# Mutating a nanobody against a bacterial PqqD family protein

The target is a bacterial PqqD family protein: MTGTLSLRSTVVAGEGQVSSDIGGEVAILDLKAGTYYGLEGIGARVWELIQQPRRVCEIRDALLEEYEVEPGRCERDLLALFRRMSDEGLVEIRN

The starting nanobody, numbered sequentially along its chain, is: QVQLVESGGGLVQPGRSLRLSCAASGYTVSDYEMAWYRQAPGKQRELVASIDTSSFRKYADSVKGRFTISRDNGKNTVYLQMNSLKPEDTAVYYCNVVELSYWGQGTQVTVSS

Computed backbone of the complex, before any changes:
Amino acid sequence: MTGTLSLRSTVVAGEGQVSSDIGGEVAILDLKAGTYYGLEGIGARVWELIQQPRRVCEIRDALLEEYEVEPGRCERDLLALFRRMSDEGLVEIRN
Amino acid sequence: QVQLVESGGGLVQPGRSLRLSCAASGYTVSDYEMAWYRQAPGKQRELVASIDTSSFRKYADSVKGRFTISRDNGKNTVYLQMNSLKPEDTAVYYCNVVELSYWGQGTQVTVSS
Repeated sequence: MTGTLSLRSTVVAGEGQVSSDIGGEVAILDLKAGTYYGLEGIGARVWELIQQPRRVCEIRDALLEEYEVEPGRCERDLLALFRRMSDEGLVEIRN
Repeated sequence: QVQLVESGGGLVQPGRSLRLSCAASGYTVSDYEMAWYRQAPGKQRELVASIDTSSFRKYADSVKGRFTISRDNGKNTVYLQMNSLKPEDTAVYYCNVVELSYWGQGTQVTVSS
């Protein structure tokens, strides 16, 4: 997946996991591998937004409206997060 | 020069808690994926928890819901909070800078009644 993720990509949570939101923290269990993941803060919000397919730039814009973050850092962190989630098989990326 | 120093291990009873610390020098912990591994006698070293540069956390199934990895950038330190400890958690715990394959010396955790 390296090199194909961009602001124009569409991302959606993959199938085969369950998640729950507990006080702004999200726990994700991959049902096949049994692996457990945790997200908090902006990452937890991102997980909520990708329960339906969304373009990365749309997610960035929503985060900039909701949080006081520097736009360039927001973009870099968002792309890094999606790359990690893709590497773990938690998301689908559509270009 | 990179240096990692683990601390906070000890002998505790089952059901108790410990907090391990990994103090880093020579690099900034927020720039790298940081991980805790453990190795029990006669067993292979296994991943316990990791935290990446975007604070995405991953945990082994055997510790889910009981252990939490965190990072304090002001102290350049990574922590492992270990709650509800069980005898099977007994091991030497190692801090690791994943991308650089740097390891600390380890800290012993022993859970025994």

All structures and binding effects described here are computed, not measured.

## Round 1: Tyr59Pro

Tyr59Pro changes the binder's second complementarity-determining region (CDR2). The starting nanobody cannot be placed reliably on the target, so Tyr59 has no assignable partners. The mutation is computed to be unfavorable. The variant's placement is also uncertain, leaving no contacts to explain the result, and the starting design remains the parent sequence.

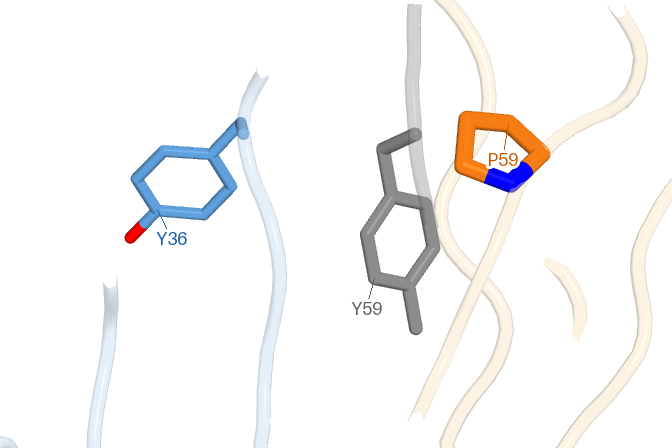
Tyr59Pro is shown with target Tyr36, with the old side chain gray, the new one orange and the target blue. In every panel, a dashed line is a polar contact in that particular model; a bond that most other predictions lack is treated as absent in the text.

## Round 2: Ser54Leu

Ser54Leu replaces a small polar CDR2 residue, likewise without assignable contacts. Predicted affinity is far higher, and this variant becomes the parent sequence. The nanobody now takes a defined position, with Leu54 resting against the target's helical residues Ile42, Asp77 and Leu81. Leucine probably supplies a hydrophobic anchor that serine cannot.

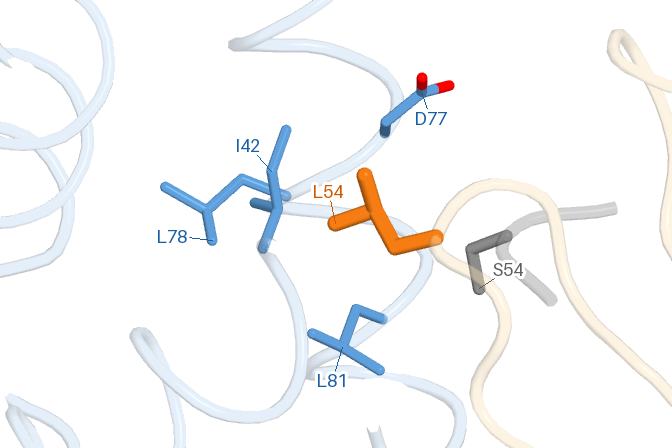
Ser54Leu is shown with target Ile42, Asp77, Leu78 and Leu81.

## Round 3: Tyr59His

Tyr59His alters a residue that lies against Tyr36, on a target strand, and shares a backbone hydrogen bond with it. The variant is predicted to bind worse and is set aside. His59 keeps the hydrogen bond but loses the packing, while binder Arg57 gains a salt bridge to target Glu25. The smaller, more polar ring seems to cover Tyr36 less well.

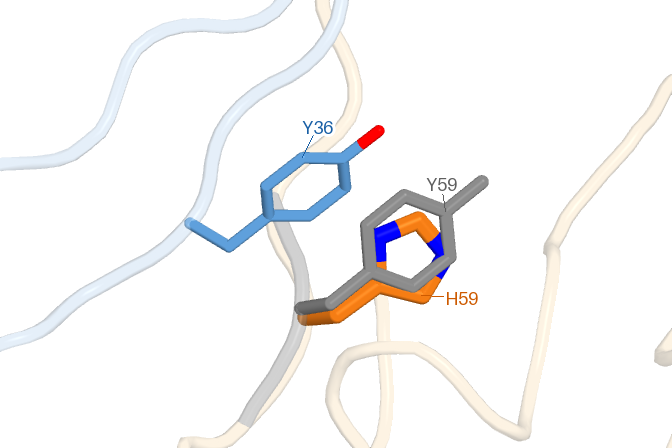
Tyr59His is shown with target Tyr36.

## Round 4: Arg57Met

Arg57Met replaces a CDR2 arginine that touches target Gly38 and Glu40, making a backbone hydrogen bond with the first and a salt bridge with the second. The mutation is predicted to boost binding and joins Ser54Leu in the parent sequence.

Met57 gives up the salt bridge, keeps the other contacts and adds target Leu39. Nearby, binder Leu54 gains a backbone hydrogen bond with target Gly43, and binder Ser55 settles against Glu40, bonding backbone to backbone. A flexible, uncharged side chain may let this whole stretch of CDR2 sit more snugly.

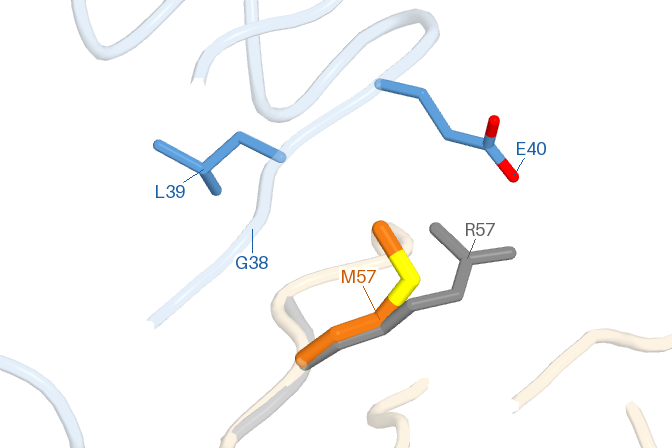
Arg57Met is shown with target Gly38, Leu39 and Glu40.

## Round 5: Leu54Glu

Leu54Glu puts an acid where leucine contacts target Ile42, Asp77 and Leu81 and bonds to the Gly43 backbone. Predicted affinity is much lower, so Leu54 stays. Glu54 touches target Asp77, Ala80 and Leu81, bringing like charges together at Asp77. Binder Ser30 and Asp31 lose their links to target Arg73, and binder Thr53 loses its hydrogen bond to Asp77. Repulsion and the missing hydrophobic anchor probably unsettle the surrounding interface.

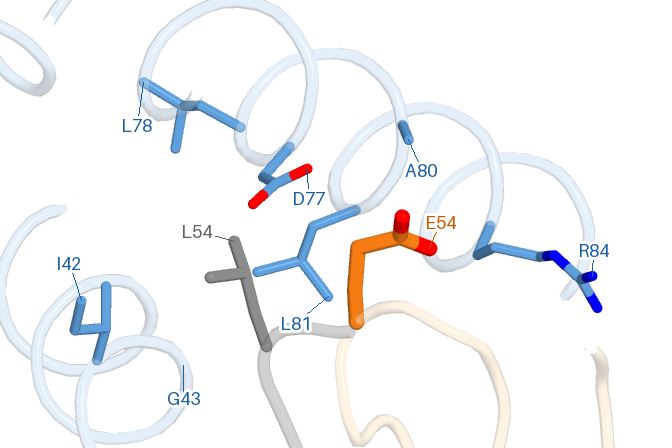
Leu54Glu is shown with target residues including Ile42, Asp77, Ala80 and Leu81.

## Round 6: Phe56Met

Phe56Met changes a CDR2 ring nestled among target Tyr37, Leu39, Leu81, Arg84, Met85 and Leu90, a mostly hydrophobic pocket between strand and helix. The change is expected to hurt greatly and is not kept. Met56 reaches the same residues except Leu90. Hydrophobicity alone appears insufficient, perhaps because a thin, flexible chain fills the space less well than a broad, rigid ring.

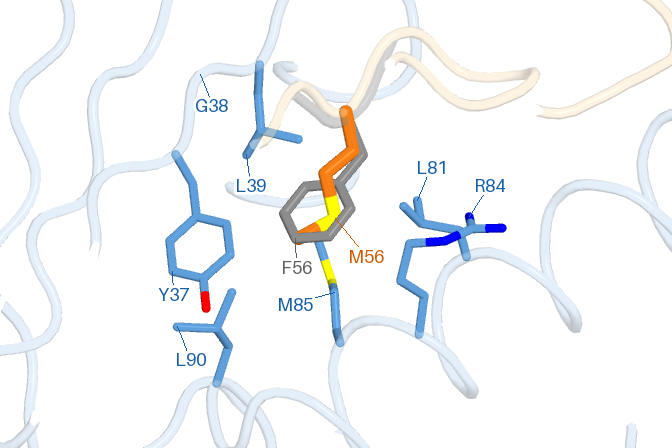
Phe56Met is shown with target residues including Tyr37, Leu39, Leu81, Met85 and Leu90.

## Round 7: Phe56Asn

Phe56Asn puts a small amide in place of the ring in that same pocket. The mutation is computed to be strongly unfavorable, and the parent sequence is unchanged. The nanobody no longer has a dependable position on the target. Asparagine is probably too small and too polar, since burying an amide costs its hydrogen bonds to water.

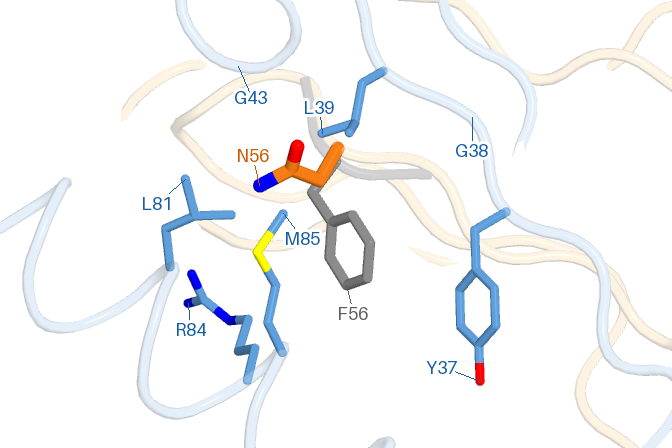
Phe56Asn is laid onto the parent's pose, with target residues including Tyr37, Leu39, Leu81 and Met85.

## Round 8: Phe56Val

Phe56Val substitutes a short, branched hydrocarbon for the ring that spans target Leu39, Leu81 and their neighbors. This variant is predicted to bind far worse and is dropped. No reliable arrangement of the complex emerges. Valine is nonpolar, but it likely lacks the reach to bridge strand and helix.

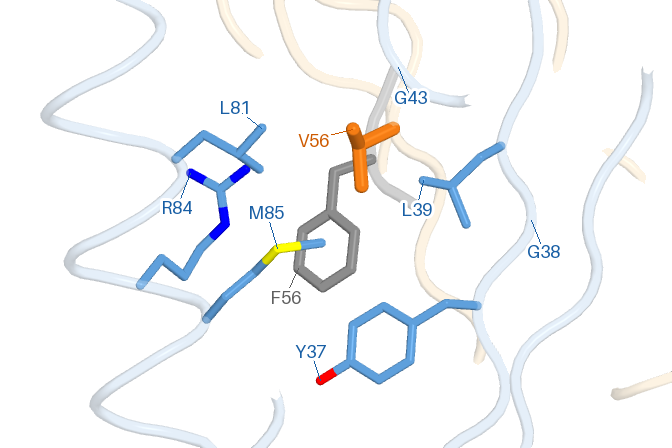
Phe56Val is shown with target residues including Tyr37, Leu39, Leu81 and Met85.

## Round 9: Tyr59Pro

Tyr59Pro returns, now in a parent sequence where Tyr59 leans on target Tyr36 and pairs with its backbone. The mutation is predicted to diminish binding sharply, so Tyr59 stays. Pro59 still touches Tyr36, but the hydrogen bond disappears, as does the contact between binder framework residue Lys64 and Tyr36. Proline has no backbone NH to donate and restricts the chain's shape, which probably disrupts pairing with the target strand.

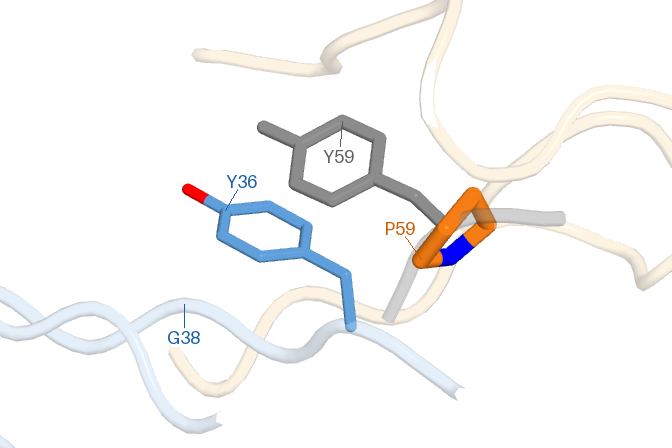
Tyr59Pro is shown with target Tyr36 and Gly38.

## Round 10: Phe56Glu

Phe56Glu introduces a negative charge where the ring meets target Arg84 and the nonpolar pocket lining. Predicted affinity is far lower, and the variant is discarded. Its binding position is too uncertain to assign contacts. Any attraction to Arg84 presumably cannot repay the cost of placing a carboxylate among hydrophobic side chains.

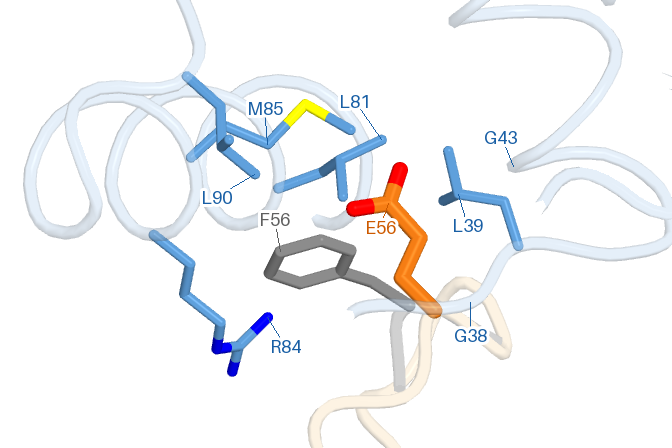
Phe56Glu is laid onto the parent's pose, with target residues including Leu39, Leu81, Arg84 and Met85.

## Round 11: Met57Phe

Met57Phe exchanges the methionine lying along target Gly38, Leu39 and Glu40 for an aromatic residue. The mutation is expected to hurt and is not carried forward. Phe57 keeps those partners and the backbone bond to Gly38, so its own contacts do not explain the result. Neighboring binder Phe56 loses contact with target Arg84, hinting that the stiffer side chain shifts CDR2.

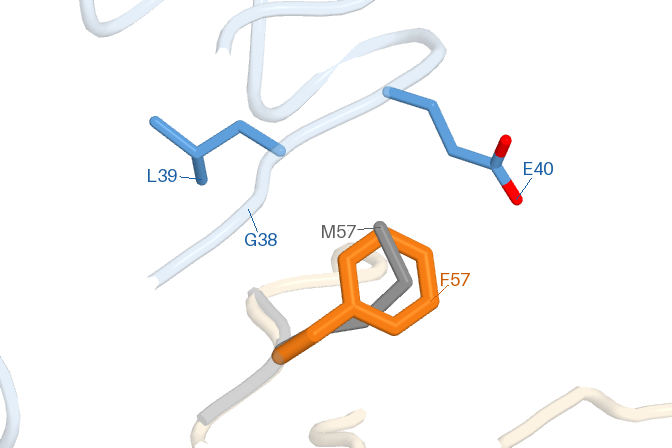
Met57Phe is shown with target Gly38, Leu39 and Glu40.

## Round 12: Met57Glu

Met57Glu places an acid of similar length where methionine covers target Gly38 through Glu40. This is computed to be highly unfavorable, and Met57 remains. Glu57 still touches Gly38 and bonds to its backbone, but no longer rests on Leu39 or Glu40. Its charge sits close to that of Glu40, so repulsion likely compounds the lost packing.

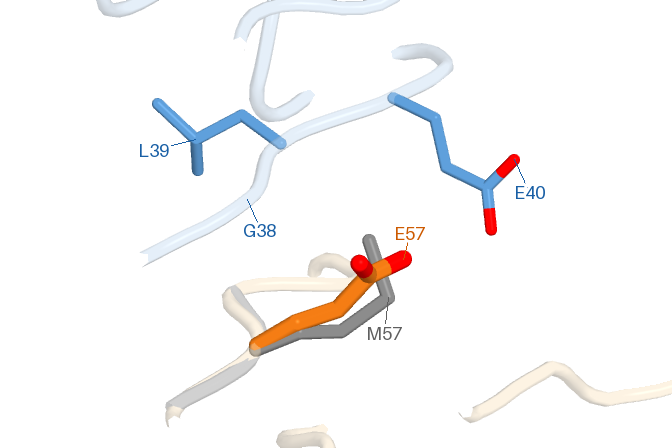
Met57Glu is shown with target Gly38, Leu39 and Glu40.

## Round 13: Met57Trp

Met57Trp brings the largest side chain to methionine's place beside target Gly38, Leu39 and Glu40. The variant is predicted to bind worse and is set aside. Trp57 keeps the backbone bond and touches target Tyr36, Tyr37, Gly38 and Glu40, but not Leu39. Binder Lys64 also loses its hydrogen bond to the backbone of target Gly34. The bulky ring seems to spread more widely at the expense of fit.

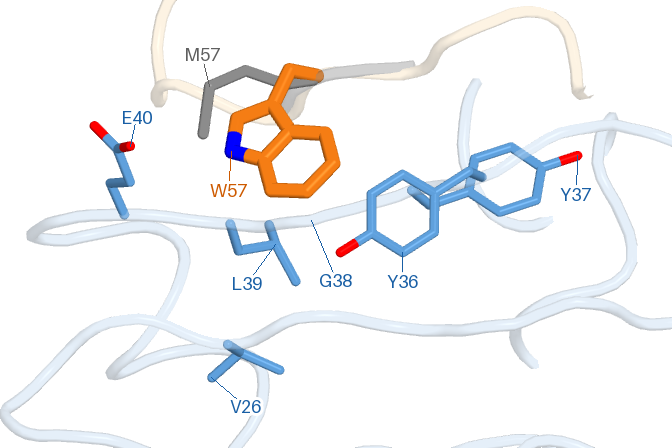
Met57Trp is shown with target Val26 and Tyr36 through Glu40.

## Round 14: Met57Thr

Met57Thr shortens the side chain that runs over target Gly38, Leu39 and Glu40 and gives it a hydroxyl. Predicted affinity is lower, leaving the parent sequence as it is. Thr57 adds a hydrogen bond to the Gly38 backbone, but its packing shrinks to Gly38 alone. The backbone bonds from binder Leu54 and Ser55 to target Gly43 and Glu40 vanish, and these losses apparently outweigh the new bond.

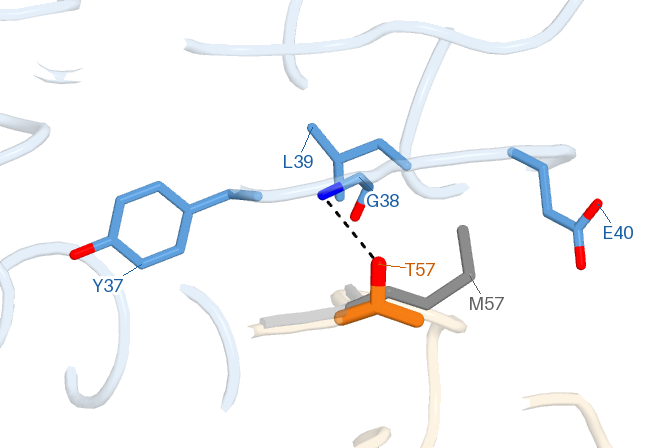
Met57Thr is shown with target Tyr37, Gly38, Leu39 and Glu40.

## Round 15: Met57Leu

Met57Leu swaps one hydrophobic residue for another against target Gly38, Leu39 and Glu40. The swap is predicted to diminish binding and is not retained. Leu57 preserves the backbone bond and the contacts with Gly38 and Glu40, but misses Leu39. Shape seems to matter here, with methionine's unbranched chain following the surface better than a branched one.

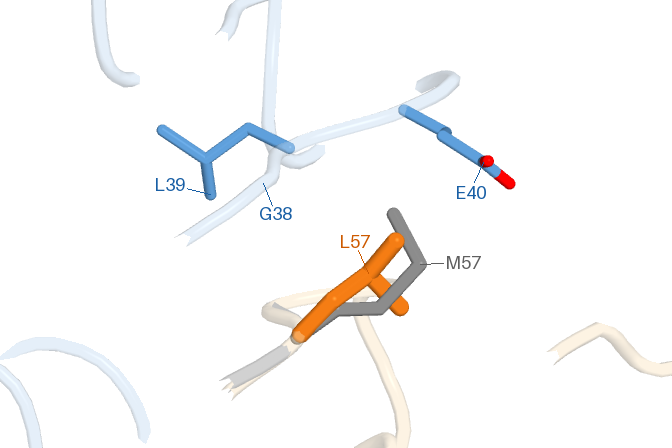
Met57Leu is shown with target Gly38, Leu39 and Glu40.

## Round 16: Glu33Gln

Glu33Gln neutralizes a CDR1 residue that lies against target Arg84 and forms a salt bridge with it. The mutation is computed to be favorable and enters the parent sequence. Gln33 stays against Arg84, with a hydrogen bond replacing the salt bridge.

The contacts alone do not explain the gain. In the resulting design, binder Asp52 and Glu99 both pair with Arg84. Another acid may therefore crowd like charges together, whereas an amide keeps a polar contact without that cost.

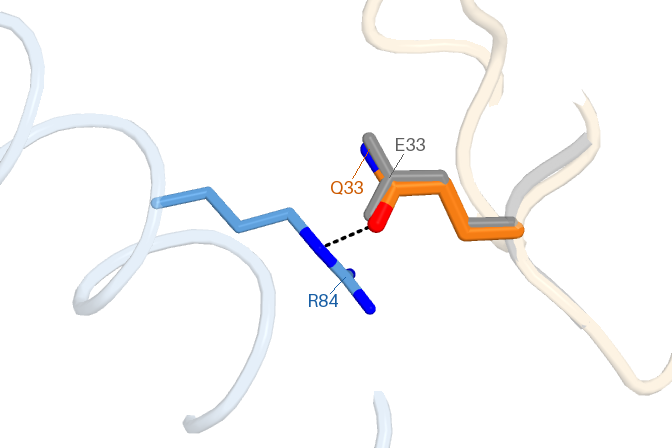
Glu33Gln is shown with target Arg84.

## Round 17: Phe56Lys

Phe56Lys puts a long, positively charged side chain where the ring contacts target Tyr37, Leu39, Leu81, Arg84, Met85 and Leu90. It is expected to hurt severely, so Phe56 stays. The variant cannot be positioned with confidence. Lysine's charge is probably costly to bury, especially near the positive Arg84.

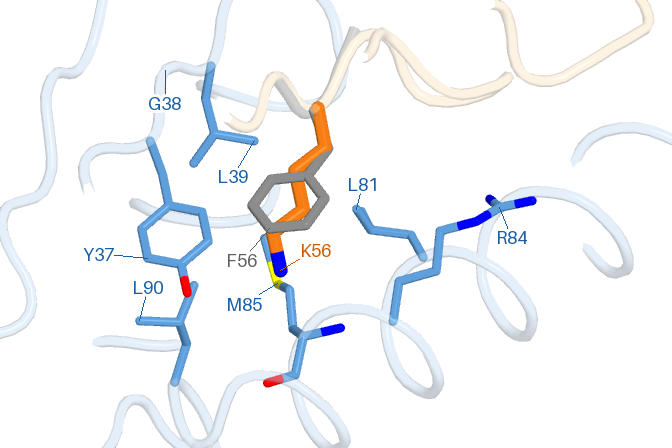
Phe56Lys is laid onto the parent's pose, with target residues including Tyr37, Leu39, Leu81 and Arg84.

## Round 18: Lys58His

Lys58His changes a CDR2 lysine that contacts target Thr35, Tyr37 and Glu88, forming a salt bridge with the last. The variant is predicted to bind much worse and is dropped. His58 touches only Tyr37, and binder Gln33 loses its packing against target Arg84. Shorter and mostly uncharged, histidine likely cannot tie the target's strand and helix together as lysine does.

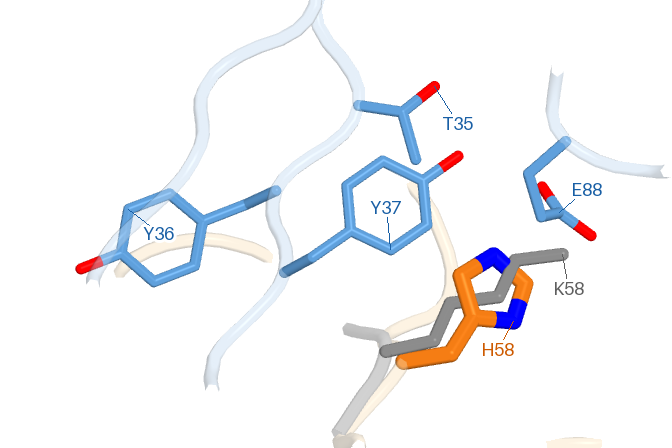
Lys58His is shown with target Thr35, Tyr36, Tyr37 and Glu88.

## Round 19: Tyr32Phe

Tyr32Phe removes the hydroxyl from a CDR1 residue that has no persistent contact with the target. Predicted affinity is essentially unchanged, and the parent sequence keeps Tyr32. Phe32 finds no lasting partner either, which suggests that the hydroxyl matters little to the interface.

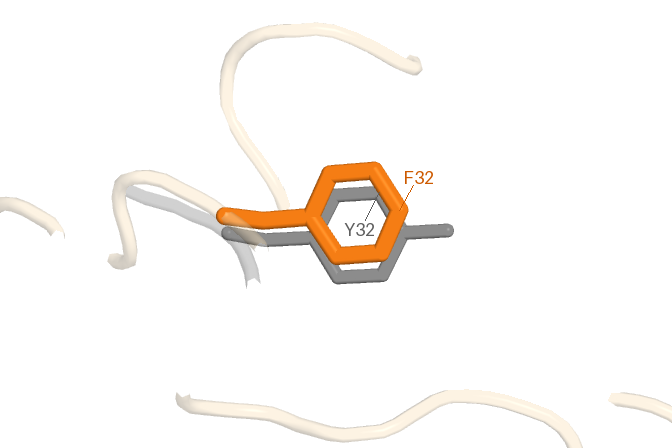
Tyr32Phe is shown with no target residue close enough to be drawn.

## What the target wants from a binder

The best design overall carries Glu33Gln + Ser54Leu + Arg57Met. It is predicted to bind far better than the starting nanobody, although confidence in its modelled interface is only moderate.

Its sequence is: QVQLVESGGGLVQPGRSLRLSCAASGYTVSDYQMAWYRQAPGKQRELVASIDTLSFMKYADSVKGRFTISRDNGKNTVYLQMNSLKPEDTAVYYCNVVELSYWGQGTQVTVSS

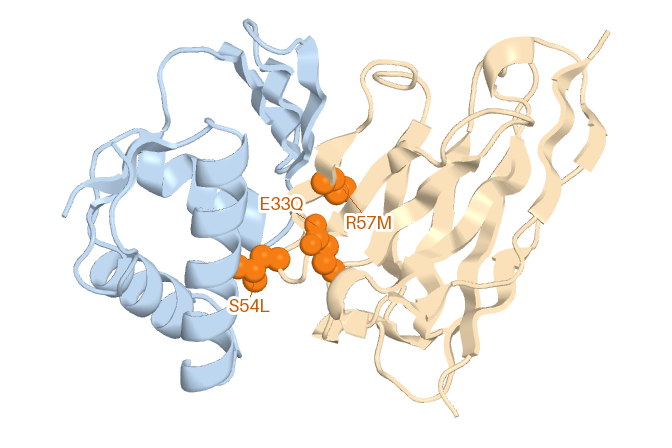
The whole final complex is shown with the target pale blue, the binder pale orange and the side chains that differ from the start as orange spheres.

The predictions favor an interface carried by CDR2, with hydrophobic anchors at binder positions 54 and 56. Leucine at 54 covers target Ile42, Asp77, Leu78 and Leu81 and brings the largest predicted gain. Phenylalanine at 56 fills the adjacent pocket, where methionine, valine, asparagine, glutamate and lysine are all computed to be strongly unfavorable.

Along the target strand, the predictions favor backbone pairing from binder positions 57 and 59 to Gly38 and Tyr36. Flexible, uncharged methionine suits 57 better than the charged, branched or aromatic residues tried, and tyrosine suits 59 better than histidine or proline. Between them, lysine at 58 offers the length and charge to reach target Glu88. In CDR1, neutral glutamine is preferred to glutamate at 33, facing a target Arg84 that already pairs with binder Asp52 and CDR3's Glu99.

The predictions argue against acids at binder positions 54 and 57, which face target Asp77 and Glu40. They also disfavor giving up the ring at 56, losing the salt bridge at 58 and interrupting backbone pairing with proline at 59.